# Reading the interface of a minibinder for serine acetyltransferase

The target is serine acetyltransferase from Gammaproteobacteria.

Target sequence: MSIRYFKDDLAFSAQTNRSIILLKHALVSHTIHLTFLFRAGQSLCKIPYLGVVARIIIEYLIRVIYSSDISCRAKIGPGLSIVHGHDIVIGADVVIGRNTKIFNGVTFGNKDISQTSFGNQPTVGDGCIFCTGAKVLGPVKIGNNVIVGANSVLLQDCDDHDIVAGVPAKFIKKSKL

Starting binder sequence: GEEELERDAYLIASLGAGDPEMALYVAAKMYAQPEEGESEEEARRRRERMRRMALAVIRRQQQ

Folding the sequences together gives this model.
Amino acid sequence: MSIRYFKDDLAFSAQTNRSIILLKHALVSHTIHLTFLFRAGQSLCKIPYLGVVARIIIEYLIRVIYSSDISCRAKIGPGLSIVHGHDIVIGADVVIGRNTKIFNGVTFGNKDISQTSFGNQPTVGDGCIFCTGAKVLGPVKIGNNVIVGANSVLLQDCDDHDIVAGVPAKFIKKSKL
Amino acid sequence: GEEELERDAYLIASLGAGDPEMALYVAAKMYAQPEEGESEEEARRRRERMRRMALAVIRRQQQ
């Protein structure tokens, strides 16, 4: 369940499981507060009728406080770590795996804005890093442990361990493994 | 060698648009596993060196 994932989000962001450090991080980190709102929104939207209202309110709060359009309907695995939490766009049909780092200015959405989100948004594996300003657009399939460079526009599929960058993003090299 | 490490330091700095925090995470991901014949301690030292080199590149580019 989505709120249960928050524990993993906090641990991944703090890079530790030590309770004292986790508590301190949870109290002072604005990006952890953003992640909490997202996970709470996902859990609350399961309430019949009132869940839609709760989701809309939480998504509105995220927009006002963090200048970000993050759909609580996106499927994001445990270990979400948001860094410099502003200007983030995540569409409702987006699927992201575990242990993902997302920096400010990152967009996951449609390639063609006139299309609905269903079937037209990215699917991402585990362990990926999306650097500041990266745009991932369309129904692209991104593997595990991919790094997308800052201000890149990714419009094609990526294999595991790819490092891609540019406009349009192109393969640069594999991570050393 | 040293030339490859230097090229990777510039790549890490470029991938993160000069953000030191991003350089830390990018370097960690790029060098998560030891190279062939490398101990875990050697790999850890290499990752730390890469982080420091990338940070040095970033600082020079911000002056």

All structures and binding outcomes here are computed predictions, and experiments might show something different.

## 1. Met22Phe

What happens when an aromatic ring replaces methionine in the binder's second helix?

Prediction: Met22Phe is predicted to bind more weakly than the starting design, which remains the incumbent, or best design so far. Met22 rests against the target's Phe103, Cys131 and Thr132, whereas the variant has no reliable bound arrangement. Both side chains are hydrophobic, so the likely difficulty is fitting a broad, rigid ring into this space.

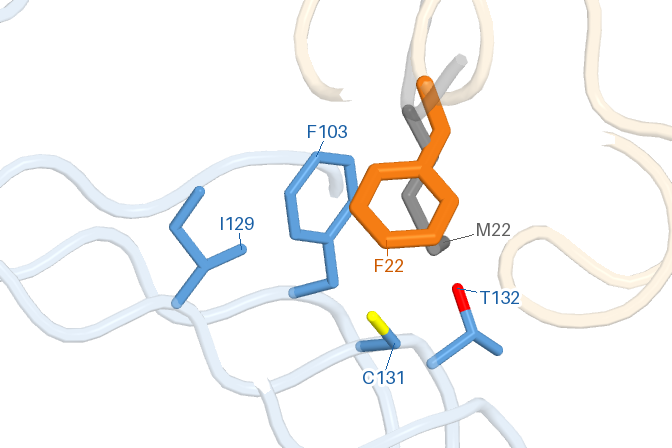
Met22Phe is shown with the old side chain in gray, the new one in orange, and target residues Phe103, Ile129, Cys131 and Thr132 in blue. Only one of the repeated predictions is pictured each time, with dashes for its possible hydrogen bonds; the description keeps to bonds found in a majority of the models.

## 2. Tyr25Ser

One turn along the helix, what does exchanging tyrosine for a small polar residue do?

Prediction: Predicted binding is weaker with Tyr25Ser, and the incumbent stays. Tyr25 lies against the target's Lys101 and Phe103, but the serine variant cannot be placed with confidence. Serine offers little nonpolar surface and is a poor helix former, and either property could contribute.

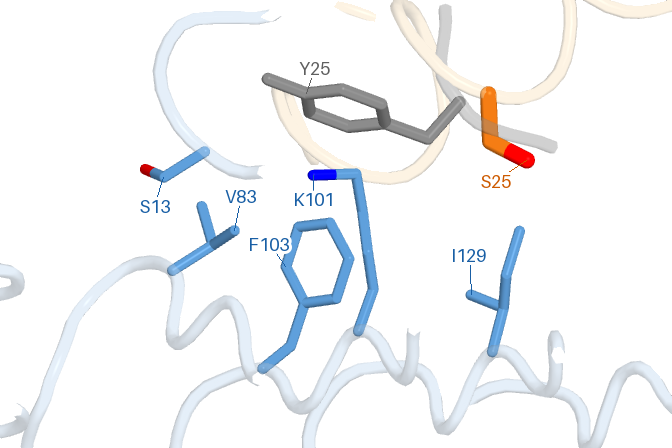
Tyr25Ser is overlaid on the earlier design's pose, near target residues Val83, Lys101 and Phe103.

## 3. Met30Thr

How does threonine compare with methionine toward the end of the second helix?

Prediction: Met30Thr is predicted to bind more weakly and is set aside. Met30 touches the target's Ile163, and its backbone hydrogen-bonds to that of target Lys176. The variant's placement is uncertain. Short and branched near the backbone, threonine may fail to reach Ile163 or may disturb the helix geometry behind that bond.

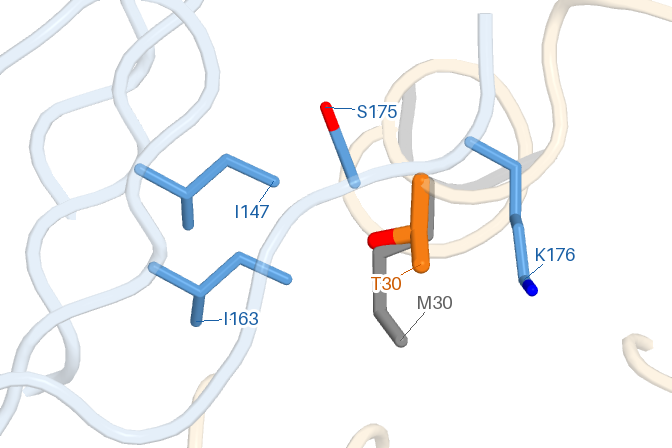
Met30Thr appears with target residues Ile147, Ile163, Ser175 and Lys176.

## 4. Tyr25Phe

What if binder position 25 keeps its ring and loses only the hydroxyl?

Prediction: Tyr25Phe leaves predicted binding about the same, so the incumbent keeps tyrosine. Phenylalanine still meets the target's Lys101, while its other packing partner changes from Phe103 to Gln15. The hydroxyl therefore seems to contribute little.

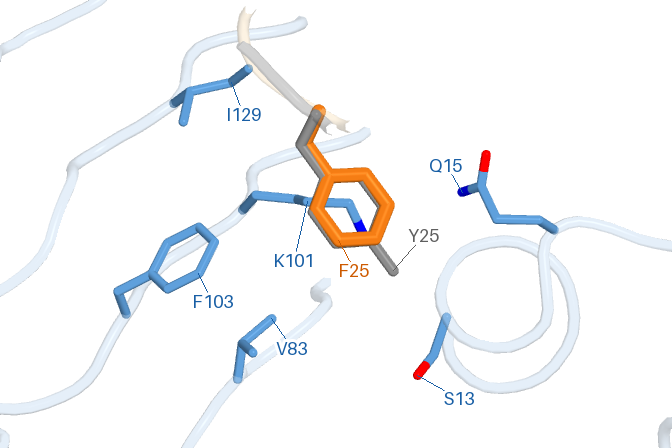
Tyr25Phe is drawn among target residues including Gln15, Lys101 and Phe103.

## 5. Tyr31Arg

What follows from putting a positive charge at position 31 of the second helix?

Prediction: With Tyr31Arg, predicted binding is weaker, and the mutation is dropped. Tyr31 leans on the target's Lys176, and no dependable complex emerges with arginine. An aromatic ring can lie comfortably along a lysine side chain, whereas arginine plausibly introduces repulsion between like charges.

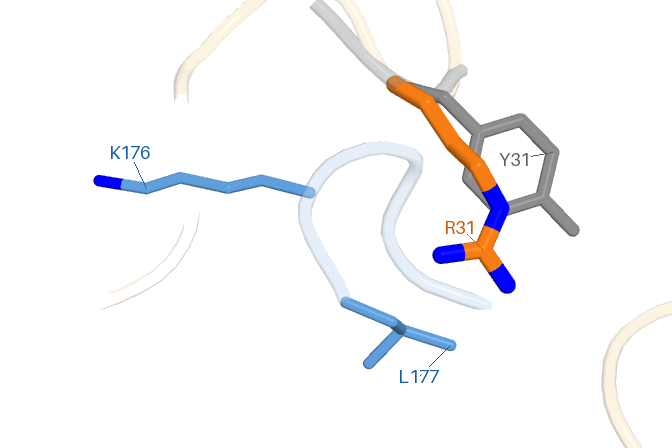
Tyr31Arg is shown beside target residues Lys176 and Leu177.

## 6. Gln33Lys

How does the loop after the second helix respond to a lysine?

Prediction: Gln33Lys is predicted to bind more weakly, leaving the incumbent in place. The neutral Gln33 sits against the target's Leu177. The variant's contacts cannot be read reliably, but a positive charge may be unwelcome so near the target's Lys176.

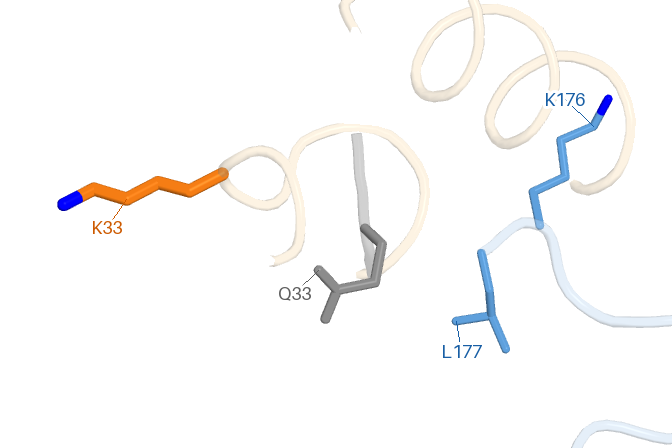
Gln33Lys is laid onto the earlier design's pose, with target residues Lys176 and Leu177.

## 7. Glu35Asp

Further along the loop, does the length of an acidic side chain matter?

Prediction: Predicted binding is essentially unchanged by Glu35Asp, which is not carried forward. Glu35 only grazes the target's Lys176, while aspartate settles against it and forms a salt bridge. That attractive contact brings no clear benefit, perhaps because ion pairs on exposed loops must compete with water.

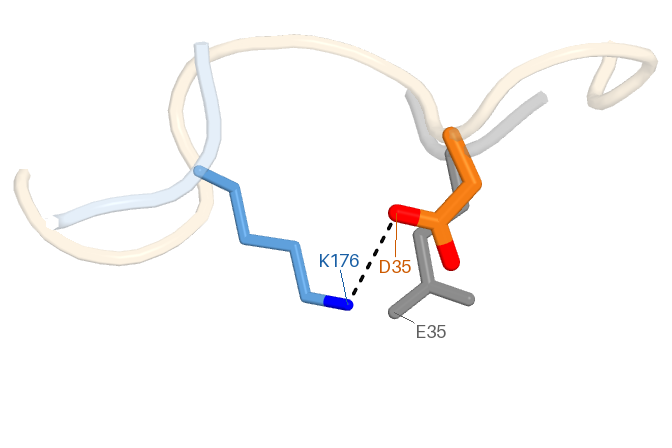
Glu35Asp is drawn with the target's Lys176.

## 8. Met22Asn

What does a compact, polar amide do in place of the binder's Met22?

Prediction: Met22Asn is predicted to bind more tightly and becomes the incumbent. Asparagine preserves the packing against the target's Phe103 and Cys131. Where methionine simply touched target Thr132, the amide hydrogen-bonds to its backbone and side chain. This patch apparently suits a modestly sized residue that can satisfy polar groups beside a hydrophobic surface.

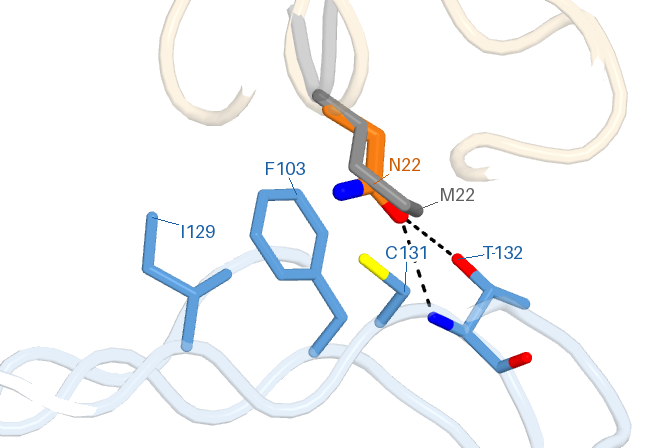
Met22Asn appears among target residues Phe103, Ile129, Cys131 and Thr132.

## 9. Leu11Pro

With Asn22 in place, what is the effect of proline in the binder's first helix?

Prediction: Leu11Pro is predicted to bind far more weakly, so leucine stays. Leu11 nestles against the target's Ile172 and Lys173, and the proline variant finds no convincing position on the target. Proline lacks leucine's reach and the backbone hydrogen that a helix needs, so it probably harms both packing and local structure.

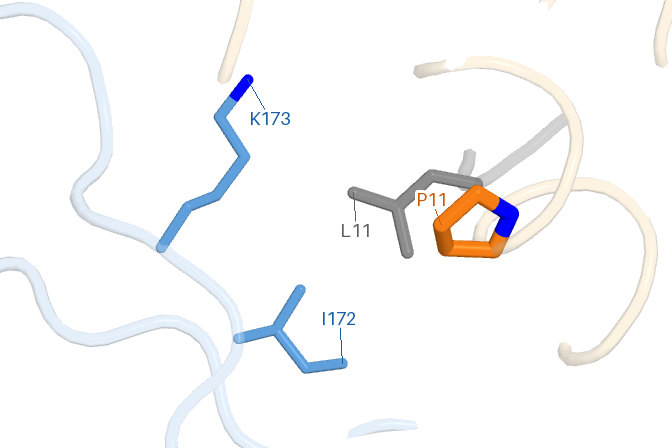
Leu11Pro is superimposed on the earlier design's pose, beside target residues Ile172 and Lys173.

## 10. Leu15Glu

One turn further on, how does an acid fare in place of leucine?

Prediction: Predicted binding is much weaker with Leu15Glu, and the incumbent holds. Leu15 covers the target's Gly149 and Ile163, with a main-chain hydrogen bond to target Ala150. No trustworthy arrangement is found for the variant. A likely cause is the cost of burying a charge against a largely nonpolar surface.

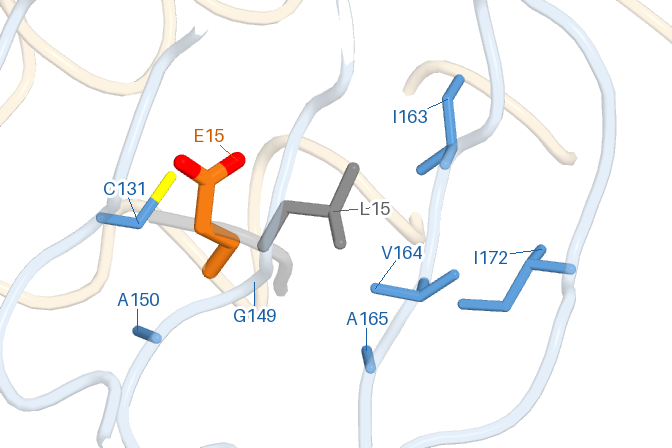
Leu15Glu is overlaid on the earlier design's pose, with target residues including Gly149, Ala150 and Ile163.

## 11. Leu11Glu

What about the same substitution at binder position 11, next to a target lysine?

Prediction: Leu11Glu is predicted to bind more weakly and is not kept. Glutamate forms a salt bridge with the target's Lys173 but gives up leucine's packing against that residue and Ile172. The binder's Leu15 also loses touch with target Gly149. The new charge pair seems too little to repay the lost nonpolar contact.

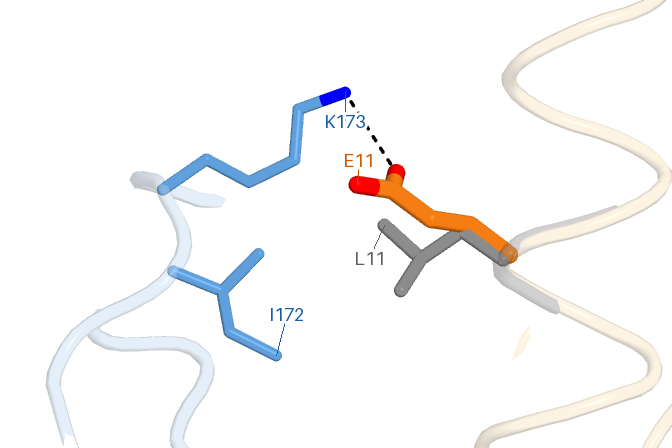
Leu11Glu is shown with target residues Ile172 and Lys173.

## 12. Asn22Trp

How does the largest side chain behave at binder position 22?

Prediction: Asn22Trp makes predicted binding far weaker, and asparagine is retained. Asn22 combines packing on the target's Phe103 and Cys131 with hydrogen bonding to Thr132, while the tryptophan variant has no well-defined binding mode. Together with the phenylalanine in round 1, this suggests that bulky rings fit poorly here and cannot stand in for the amide.

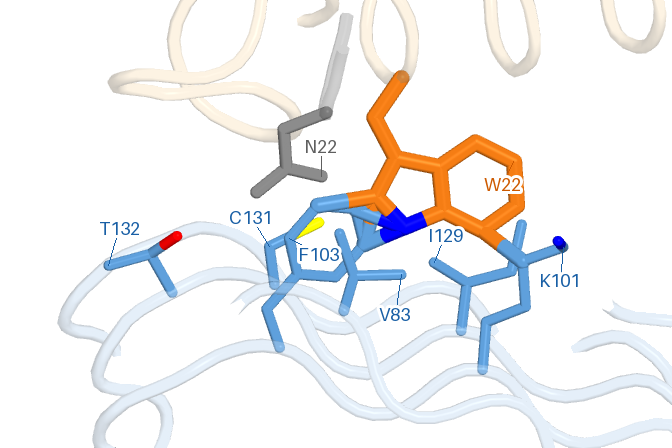
Asn22Trp is drawn with target residues including Phe103, Cys131 and Thr132.

## 13. Asp8Tyr

What happens when an acid on the first helix gives way to an aromatic residue?

Prediction: Asp8Tyr is predicted to bind much more weakly, so the incumbent is unchanged. Asp8 makes a salt bridge with the target's Lys173, which a neutral tyrosine cannot reproduce. Where the variant sits is unclear, so the lost charge and the added bulk both remain possible causes.

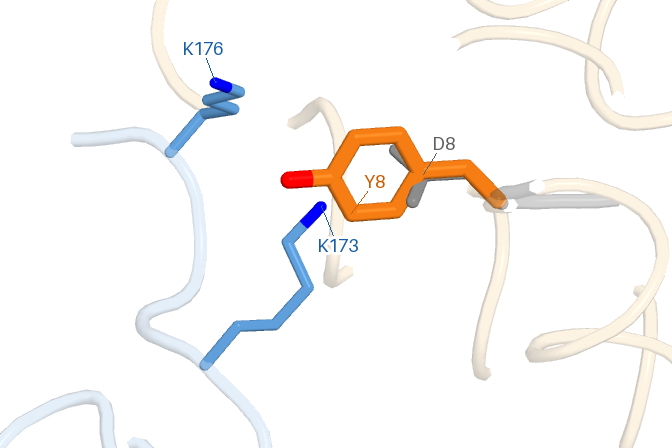
Asp8Tyr is placed on the earlier design's pose, alongside target residues Lys173 and Lys176.

## 14. Glu35Gln

What comes of removing the charge at loop position 35 while keeping a similar shape?

Prediction: Glu35Gln is predicted to bind about as tightly as the incumbent, which keeps glutamate. The glancing contact with the target's Lys176 disappears, and glutamine finds no lasting partner. As in round 7, the interface appears to depend little on this position.

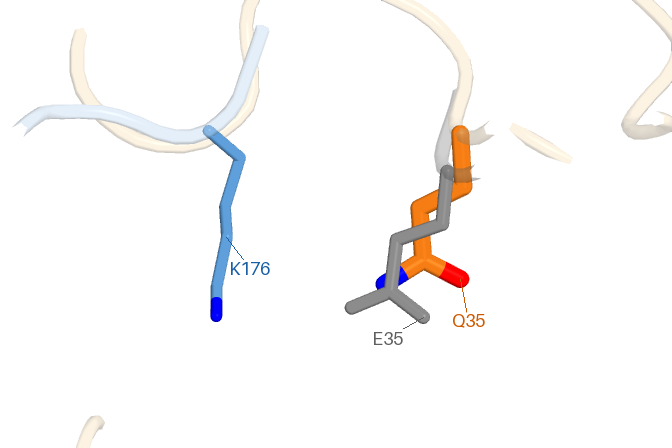
Glu35Gln appears beside the target's Lys176.

## 15. Tyr25Ala

What if the binder's Tyr25 is trimmed to a methyl group?

Prediction: Predicted binding is stronger with Tyr25Ala, which joins Asn22 in the new incumbent. In the Asn22 design, tyrosine lies against the target's Gln15 and Lys101, whereas alanine meets Lys101 and Phe103. The ring is evidently dispensable. Alanine is nonpolar and favors helices, which may explain the contrast with serine in round 2. However, serine was tried alongside Met22, so the background could also matter.

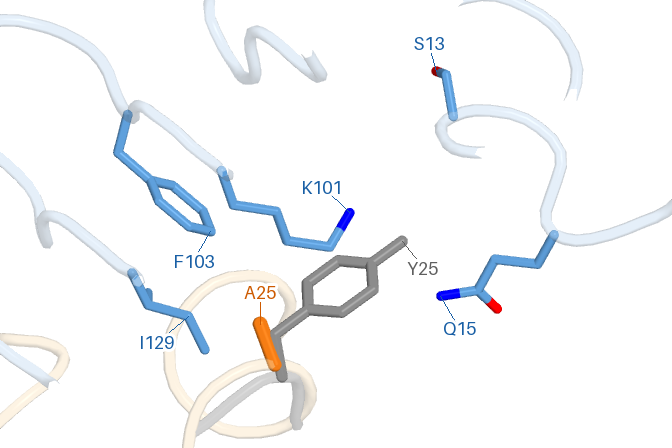
Tyr25Ala is shown with target residues including Gln15, Lys101 and Phe103.

## 16. Ala28Asp

What does adding a negative charge at position 28 of the second helix do?

Prediction: Ala28Asp is predicted to bind more tightly and is carried forward. Neither alanine nor aspartate makes persistent contact with the target. Elsewhere, the binder's Glu21 leaves target Val83 and hydrogen-bonds to target His84, while the binder's Asp19 loses its bond to that histidine. The effect may be indirect, and these contacts do not settle its cause.

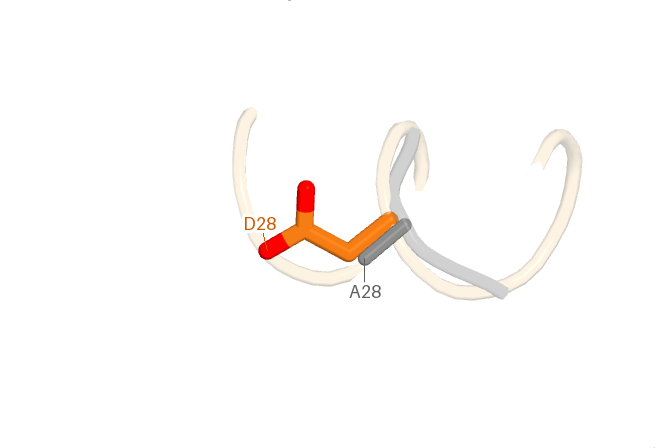
Ala28Asp is shown with no target residue near enough to draw.

## What does this target want from a binder?

The best design overall is Met22Asn + Tyr25Ala + Ala28Asp. It is predicted to bind far more tightly than the start, with a confidently modelled interface.

Final binder sequence: GEEELERDAYLIASLGAGDPENALAVADKMYAQPEEGESEEEARRRRERMRRMALAVIRRQQQ

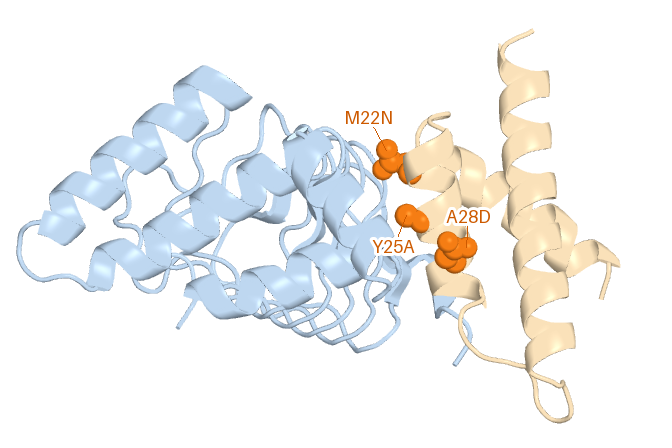
The whole final complex has the target in pale blue and the binder in pale orange, with orange spheres for the side chains changed by Met22Asn + Tyr25Ala + Ala28Asp.

On the binder's first helix, the predictions favor nonpolar packing with an acid alongside. Leu11 fits the target's Ile172 and Lys173, Leu15 fits its Gly149 and Ile163, and Asp8 pairs with its Lys173.

On the second helix, they favor a compact amide at 22 to hydrogen-bond with target Thr132, alanine at 25 against target Lys101 and Phe103, and aspartate at 28 for reasons that remain unclear. They also favor keeping the long, nonpolar Met30, the aromatic Tyr31 and the loop's neutral Gln33 against the target's Ile163, Lys176 and Leu177, respectively. Binder position 35 tolerates both alternatives tried.

Other binder residues take part but are never mutated, so their importance is untested. Glu4 pairs with target Lys176, Glu21 bonds to target His84, and Val26 touches target Ile147. Lys29 lies along the target's Ile129 and Ile147 while hydrogen-bonding to its Asn145 and the backbone of its Gly127.

In the binder, the predictions argue most strongly against tyrosine at 8, proline at 11, glutamate at 15 and tryptophan at 22. They also disfavor glutamate at 11, phenylalanine at 22, serine at 25, threonine at 30, and the positive residues tried at 31 and 33. At the interface, they favor polar contacts that preserve the surrounding packing, as Asn22 does, over those gained at its expense.